Shaping a nanobody against a DUF2922 domain-containing protein

A glutamate stands out on one helix of the target, a DUF2922 domain-containing protein from Eubacteriales: it puts a negative charge on a face otherwise made of uncharged, mostly small residues. This helix and the neighboring strands and loops form the site for a nanobody.

Target sequence: MAEITKKNLVLTFGTGAGKEVKITIAKPKEGLTSGEISSAMTTIIAANALGEDSLVATKVSAKYVVQQTEAITLA

Starting nanobody: QVQLQESGGGLVQAGGSLRLSCKASGITFRNYIMTWYRQAPGKERELVALIMVSGGPLTVDSVKGRFTISRDNVQNTVYLEMNNLKPEDTAVYYCNALYEGSRSPYWGQGTQVTVSS

Structure prediction before any mutation:
Amino acid sequence: MAEITKKNLVLTFGTGAGKEVKITIAKPKEGLTSGEISSAMTTIIAANALGEDSLVATKVSAKYVVQQTEAITLA
Amino acid sequence: QVQLQESGGGLVQAGGSLRLSCKASGITFRNYIMTWYRQAPGKERELVALIMVSGGPLTVDSVKGRFTISRDNVQNTVYLEMNNLKPEDTAVYYCNALYEGSRSPYWGQGTQVTVSS
Repeated sequence: MAEITKKNLVLTFGTGAGKEVKITIAKPKEGLTSGEISSAMTTIIAANALGEDSLVATKVSAKYVVQQTEAITLA
Repeated sequence: QVQLQESGGGLVQAGGSLRLSCKASGITFRNYIMTWYRQAPGKERELVALIMVSGGPLTVDSVKGRFTISRDNVQNTVYLEMNNLKPEDTAVYYCNALYEGSRSPYWGQGTQVTVSS
């Protein structure tokens, strides 16, 4: 059985200038719903606080990035 | 009138700890998503942690394991407990409140955290 050794939640936003901004959340809790993730992204956009020349304005994607390790039993 | 007041900042040596508080008035605090941002001189503002209405925290990977966000809906306060502080954590920390679906965020004035090596 593979053992998950790292799990991150990566939130990707678009700016008005067509650039992307990524925010990485470490060790997200179990049971986090898509609705909760979407609400967090909406809040980050509405804060008007991230970005240089053009602020984050759109949700591009949210994904889990998972690293797994599978042990091989040796004879 | 809505006010967010941060406190708990200061000067601390590397490896030290601080607890930031942000007390809210003039809102129904339990219904707001609360967020901590920080900005160091000459750098872009960055997200640190967010706590949802349900109490579910989201913490960026750069501070995971060192910083913990929590909320007290009786005291109308959000906290950021910061441990094992590093010089790169030096910044002004800002509290933000946003009602879900609103585009009218509230901001505190910020509290300075300075971590000496």

All structures and binding effects described here come from a structure prediction model, with nothing measured in a laboratory. Residues are numbered sequentially along each chain, not by an antibody scheme.

At the start, the binder's CDR loops meet the target helix from E36 to A47, while binder T59 and D61 form backbone hydrogen bonds with target strand residues A26 and T24. Each mutant is made from, and compared with, the working design, meaning the best design so far.

1. L50A with L98T sharply decreases predicted affinity. In the working design, L50 of CDR2 rests on target A40 and T43, and L98 of CDR3 on target T43 and A46. The mutant cannot be placed reliably. Shorter side chains probably leave the helix poorly covered, though either replacement could be responsible.

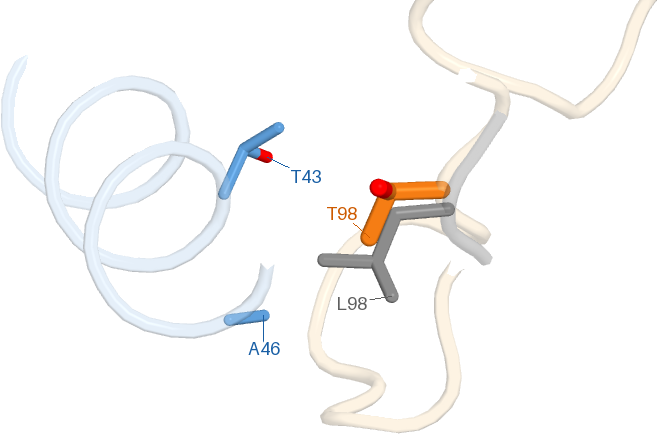
L98T beside target T43 and A46, with the old side chain gray, the new one orange and target residues blue. Here and below, any dashes link polar atoms that lie close in one sampled model; the text goes by what most predictions agree on, which may be fewer bonds.

2. N96W with P105W, both in CDR3, gives a poorer predicted binder. N96 only grazes target A47, whereas W96 covers T43, A46 and A47. However, W105 gives up the proline's contact with A47, and binder Y37 loses target A49 and L50. The bulky rings may disturb the surrounding fit.

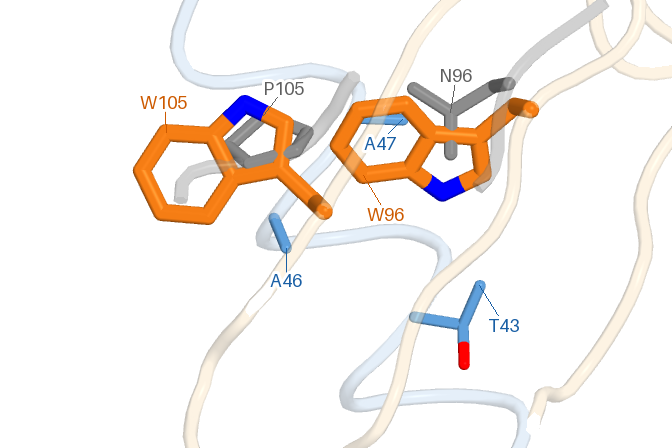
N96W and P105W with target T43, A46 and A47.

3. With G56W in CDR2, predicted affinity decreases. Glycine scarcely reaches target K29, while tryptophan lies against K29, L32, E36 and A40. Binder M52 meanwhile shifts from target E36 to S39 and A40. Added contact need not help, perhaps because here it displaces a neighbor.

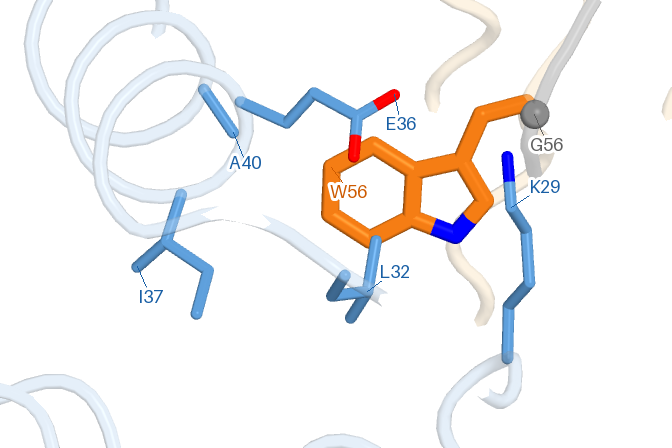
G56W among target K29, L32, E36, I37 and A40.

4. The mutant carrying I33L in CDR1 and S54T in CDR2 is a poorer predicted binder. Position 33 still touches target T43, and position 54 still hydrogen-bonds to target E36. Binder L50 trades target T43 for I44, but these contacts offer no clear explanation.

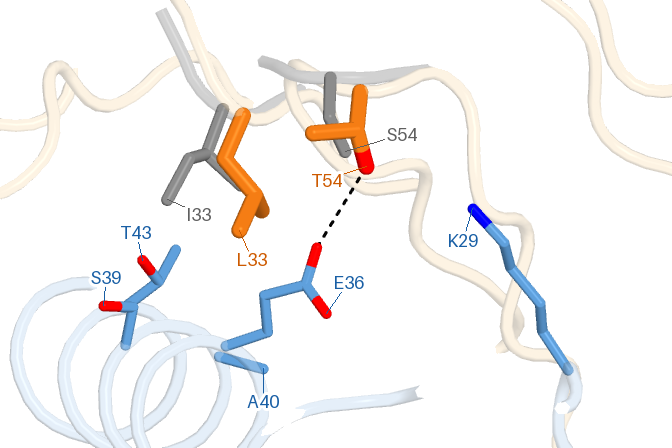
I33L and S54T with target K29, E36, S39, A40 and T43.

5. Combining L58K and R103K greatly decreases predicted affinity. L58 of CDR2 sits against the hydrophobic target residues I25 and L32, while R103 of CDR3 merely brushes target I45 and A46. No dependable complex emerges for the mutant. A charge on the hydrophobic patch is the likelier cause, although it is not tested alone.

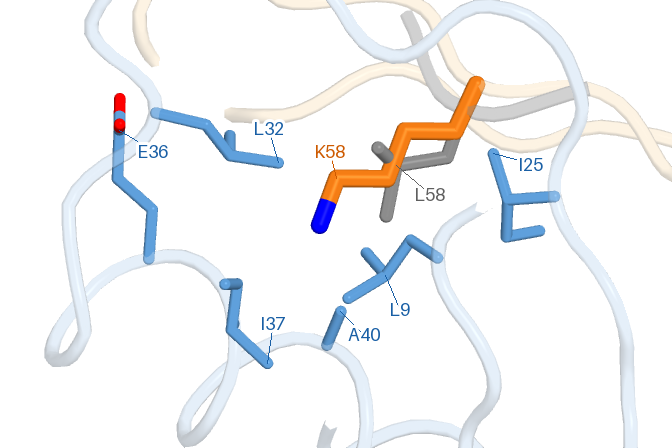
L58K, overlaid on the earlier design's pose, with target L9, I25, L32, E36, I37 and A40.

6. With M52L in CDR2, predicted affinity increases. Leucine keeps the methionine's contact with target E36 and adds A40. Binder I33 also gains target S39, and binder L50 gains target I44. A compact, branched side chain plausibly settles better beside the small alanine. M52L enters the working design.

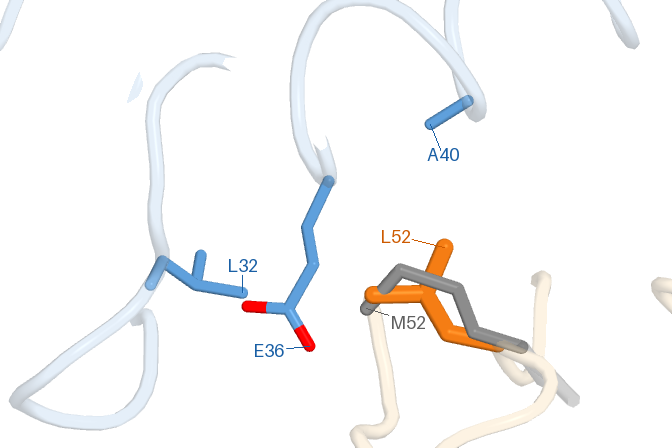
M52L beside target L32, E36 and A40.

7. L50F makes a much poorer predicted binder. The binder's leucine touches target A40, T43 and I44, but phenylalanine retains only A40. Binder L52, L58 and P105 also lose target A40, L32 and A47, respectively, despite some gains elsewhere. Both side chains are hydrophobic, so the ring's size or shape is probably at fault.

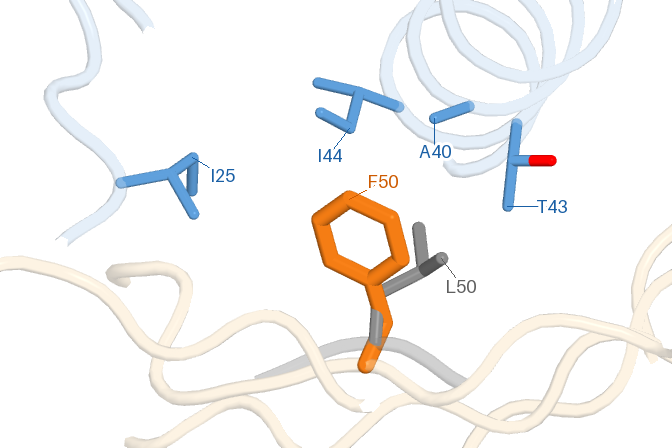
L50F with target I25, A40, T43 and I44.

8. Predicted affinity decreases steeply when L52K accompanies G56S. The working design has L52 against target E36 and A40, and G56 just within reach of target K29; the mutant's placement is uncertain. Lysine might seem a partner for E36, but its charge may suit the surface at A40 poorly. The serine could also contribute.

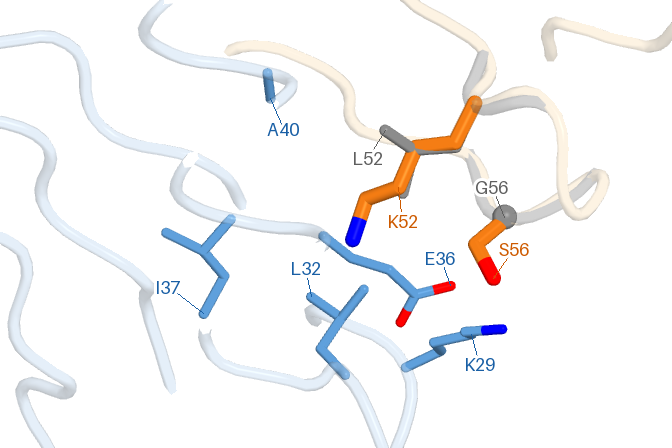
L52K and G56S, overlaid on the earlier design's pose, with target K29, L32, E36, I37 and A40.

9. S54T with P105N gives a better predicted binder. T54 preserves the hydrogen bond to target E36. Where proline leans on target A47, N105 hydrogen-bonds to the backbone of A46, and binder E100 gains contact with target T42. An amide can donate to the carbonyls exposed at a helix end, which may explain the gain, but neither replacement is isolated. Both are carried forward.

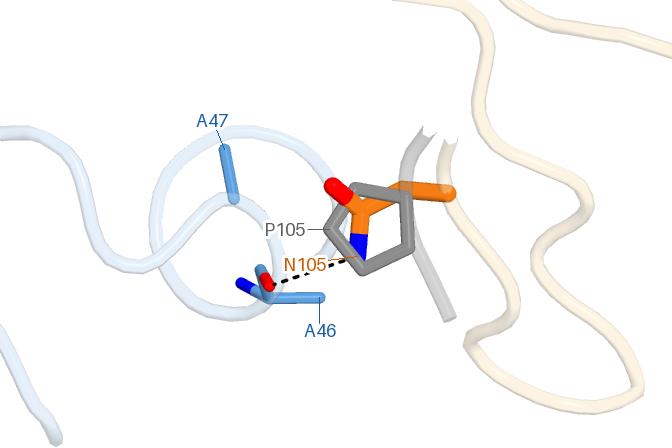
P105N beside target A46 and A47.

10. N105D decreases predicted affinity. The hydrogen bond to target A46 disappears, leaving only a glancing approach to A46 and A47, and binder E100 and L58 also lose packing. Aspartate has nearly the shape of asparagine, but its charged side chain cannot donate a hydrogen bond, a likely reason for the loss.

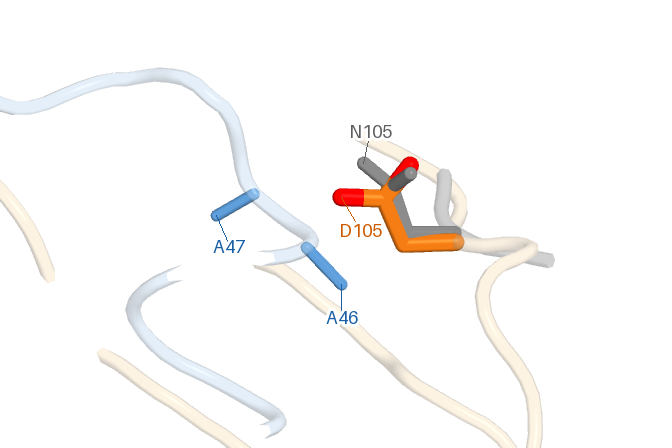
N105D beside target A46 and A47.

11. T59V in CDR2 leaves predicted affinity essentially unchanged. The hydrogen bond to target A26 survives, although binder L58 slips off target L32. That bond joins backbone to backbone, which presumably lets a similarly shaped side chain serve equally well. The working design keeps T59.

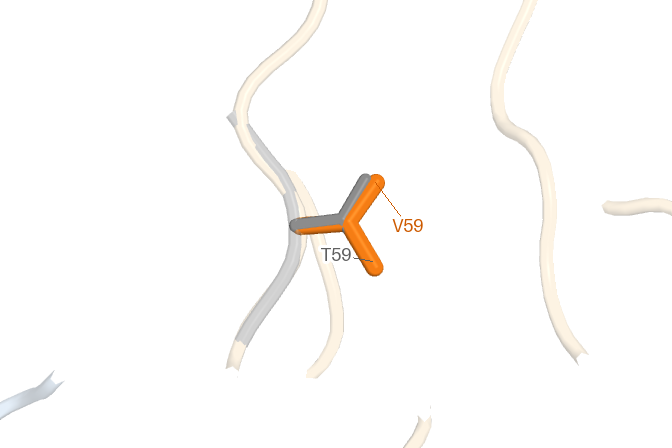
T59V, with no target residue near enough to be drawn.

12. The N105R mutant is a far poorer predicted binder. Arginine hydrogen-bonds to the backbone of target A46 just as asparagine does, so the contacts do not explain the result. Its length or charge may carry a cost; the hydrogen bond alone is evidently not enough.

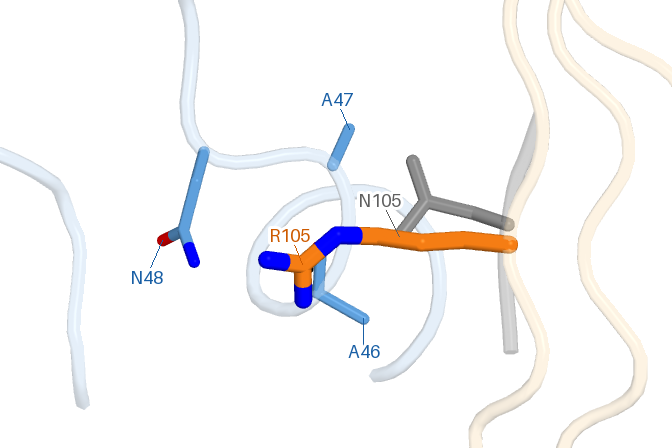
N105R with target A46, A47 and N48.

13. Together, T54R and R103Q strongly decrease predicted affinity. R54 loses the threonine's hydrogen bond and hardly reaches target E36. Q103 gives up the contact R103 now makes with target T42 and only skims A46, while binder E100 loses its hydrogen bond to target S39. Either replacement may be responsible, but an opposite charge nearby does not guarantee a salt bridge.

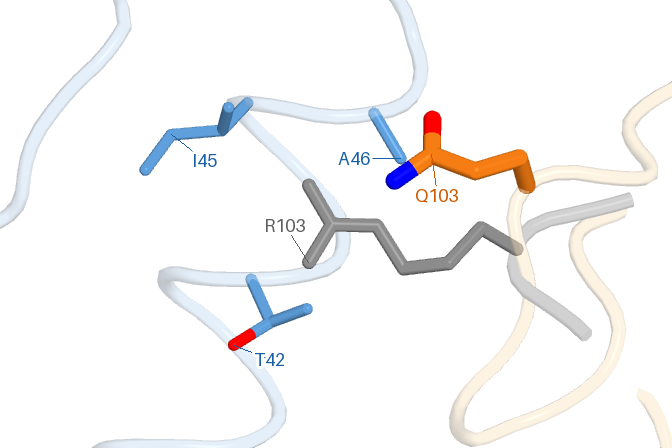
R103Q with target T42, I45 and A46.

14. L50K brings a large decrease in predicted affinity. The binder's leucine lies against target A40 and T43, whereas the lysine mutant finds no convincing position on the target. Burying a charge against this uncharged surface is probably costly. Alongside the alanine and phenylalanine mutants, this suggests that both size and hydrophobicity matter here.

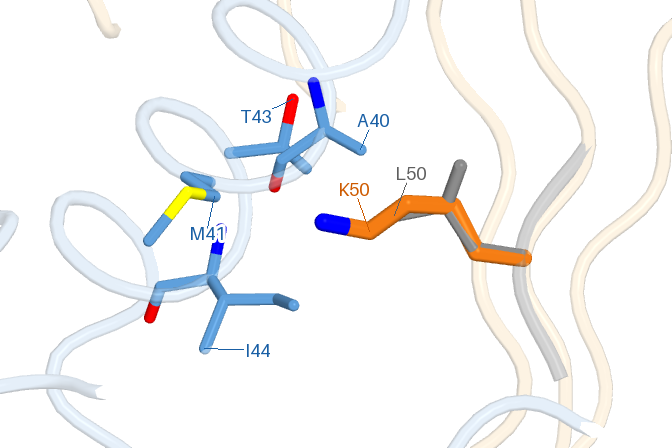
L50K, overlaid on the earlier design's pose, with target A40, M41, T43 and I44.

15. Predicted affinity increases when G56R accompanies L98F. Unlike glycine, R56 lies along target L32 and forms a salt bridge with E36. F98 keeps the leucine's contacts with target T43 and A46 and extends to T42, while binder P57 gains target K29. Charge pairing and broader helix coverage may both help, but their shares cannot be separated. Both replacements join the working design.

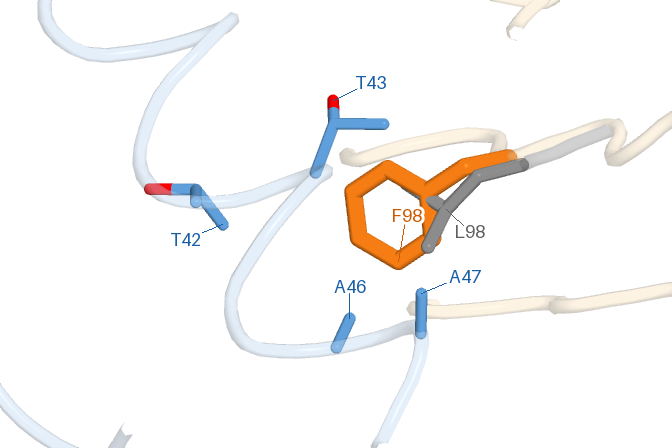
L98F with target T42, T43, A46 and A47.

16. F98Y yields a comparable predicted binder. Tyrosine covers target T42, T43 and A46 as phenylalanine does, although binder L52 loses its packing against target A40, and binder E100 against target S39. The ring appears to do the work, with little benefit from the hydroxyl. F98 stays.

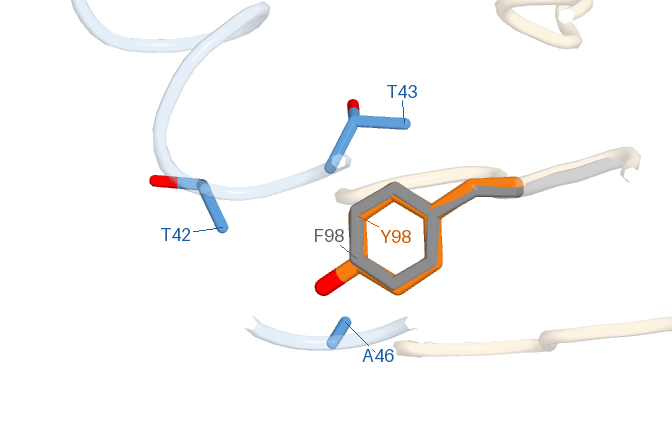
F98Y with target T42, T43 and A46.

The best design overall is mutant 15, which carries M52L, S54T, G56R, L98F and P105N. It is a far better predicted binder than the starting nanobody, and its interface is modelled with confidence.

Final sequence: QVQLQESGGGLVQAGGSLRLSCKASGITFRNYIMTWYRQAPGKERELVALILVTGRPLTVDSVKGRFTISRDNVQNTVYLEMNNLKPEDTAVYYCNAFYEGSRSNYWGQGTQVTVSS

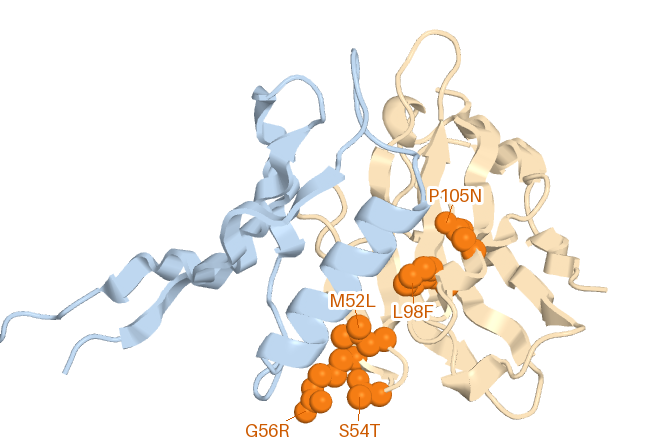
The whole final complex, with the target pale blue, the binder pale orange and side chains that differ from the start as orange spheres.

For this target, the predictions favor closely fitted hydrophobic side chains: leucines at binder positions 50 and 52 around target A40, leucine at 58 on target I25 and L32, and phenylalanine or tyrosine at 98 over target T42, T43 and A46. Backbone bonds from binder positions 59 and 61 hold the target strand. Framework Y37 and W107 cover target A47 and A49, though neither is varied here.

Around this packing, the predictions favor well-placed polar groups. In the best design, target E36 receives a small hydroxyl side chain from binder position 54 and an arginine from 56, while the backbone of target A46 receives a neutral amide from 105. The predictions argue against phenylalanine or lysine at binder position 50, tryptophan at 56, and aspartate or arginine at 105. On the weaker evidence of paired replacements, they also discourage shrinking 50 and 98, placing tryptophans at 96 and 105, or introducing a positive charge at 52, 54 or 58.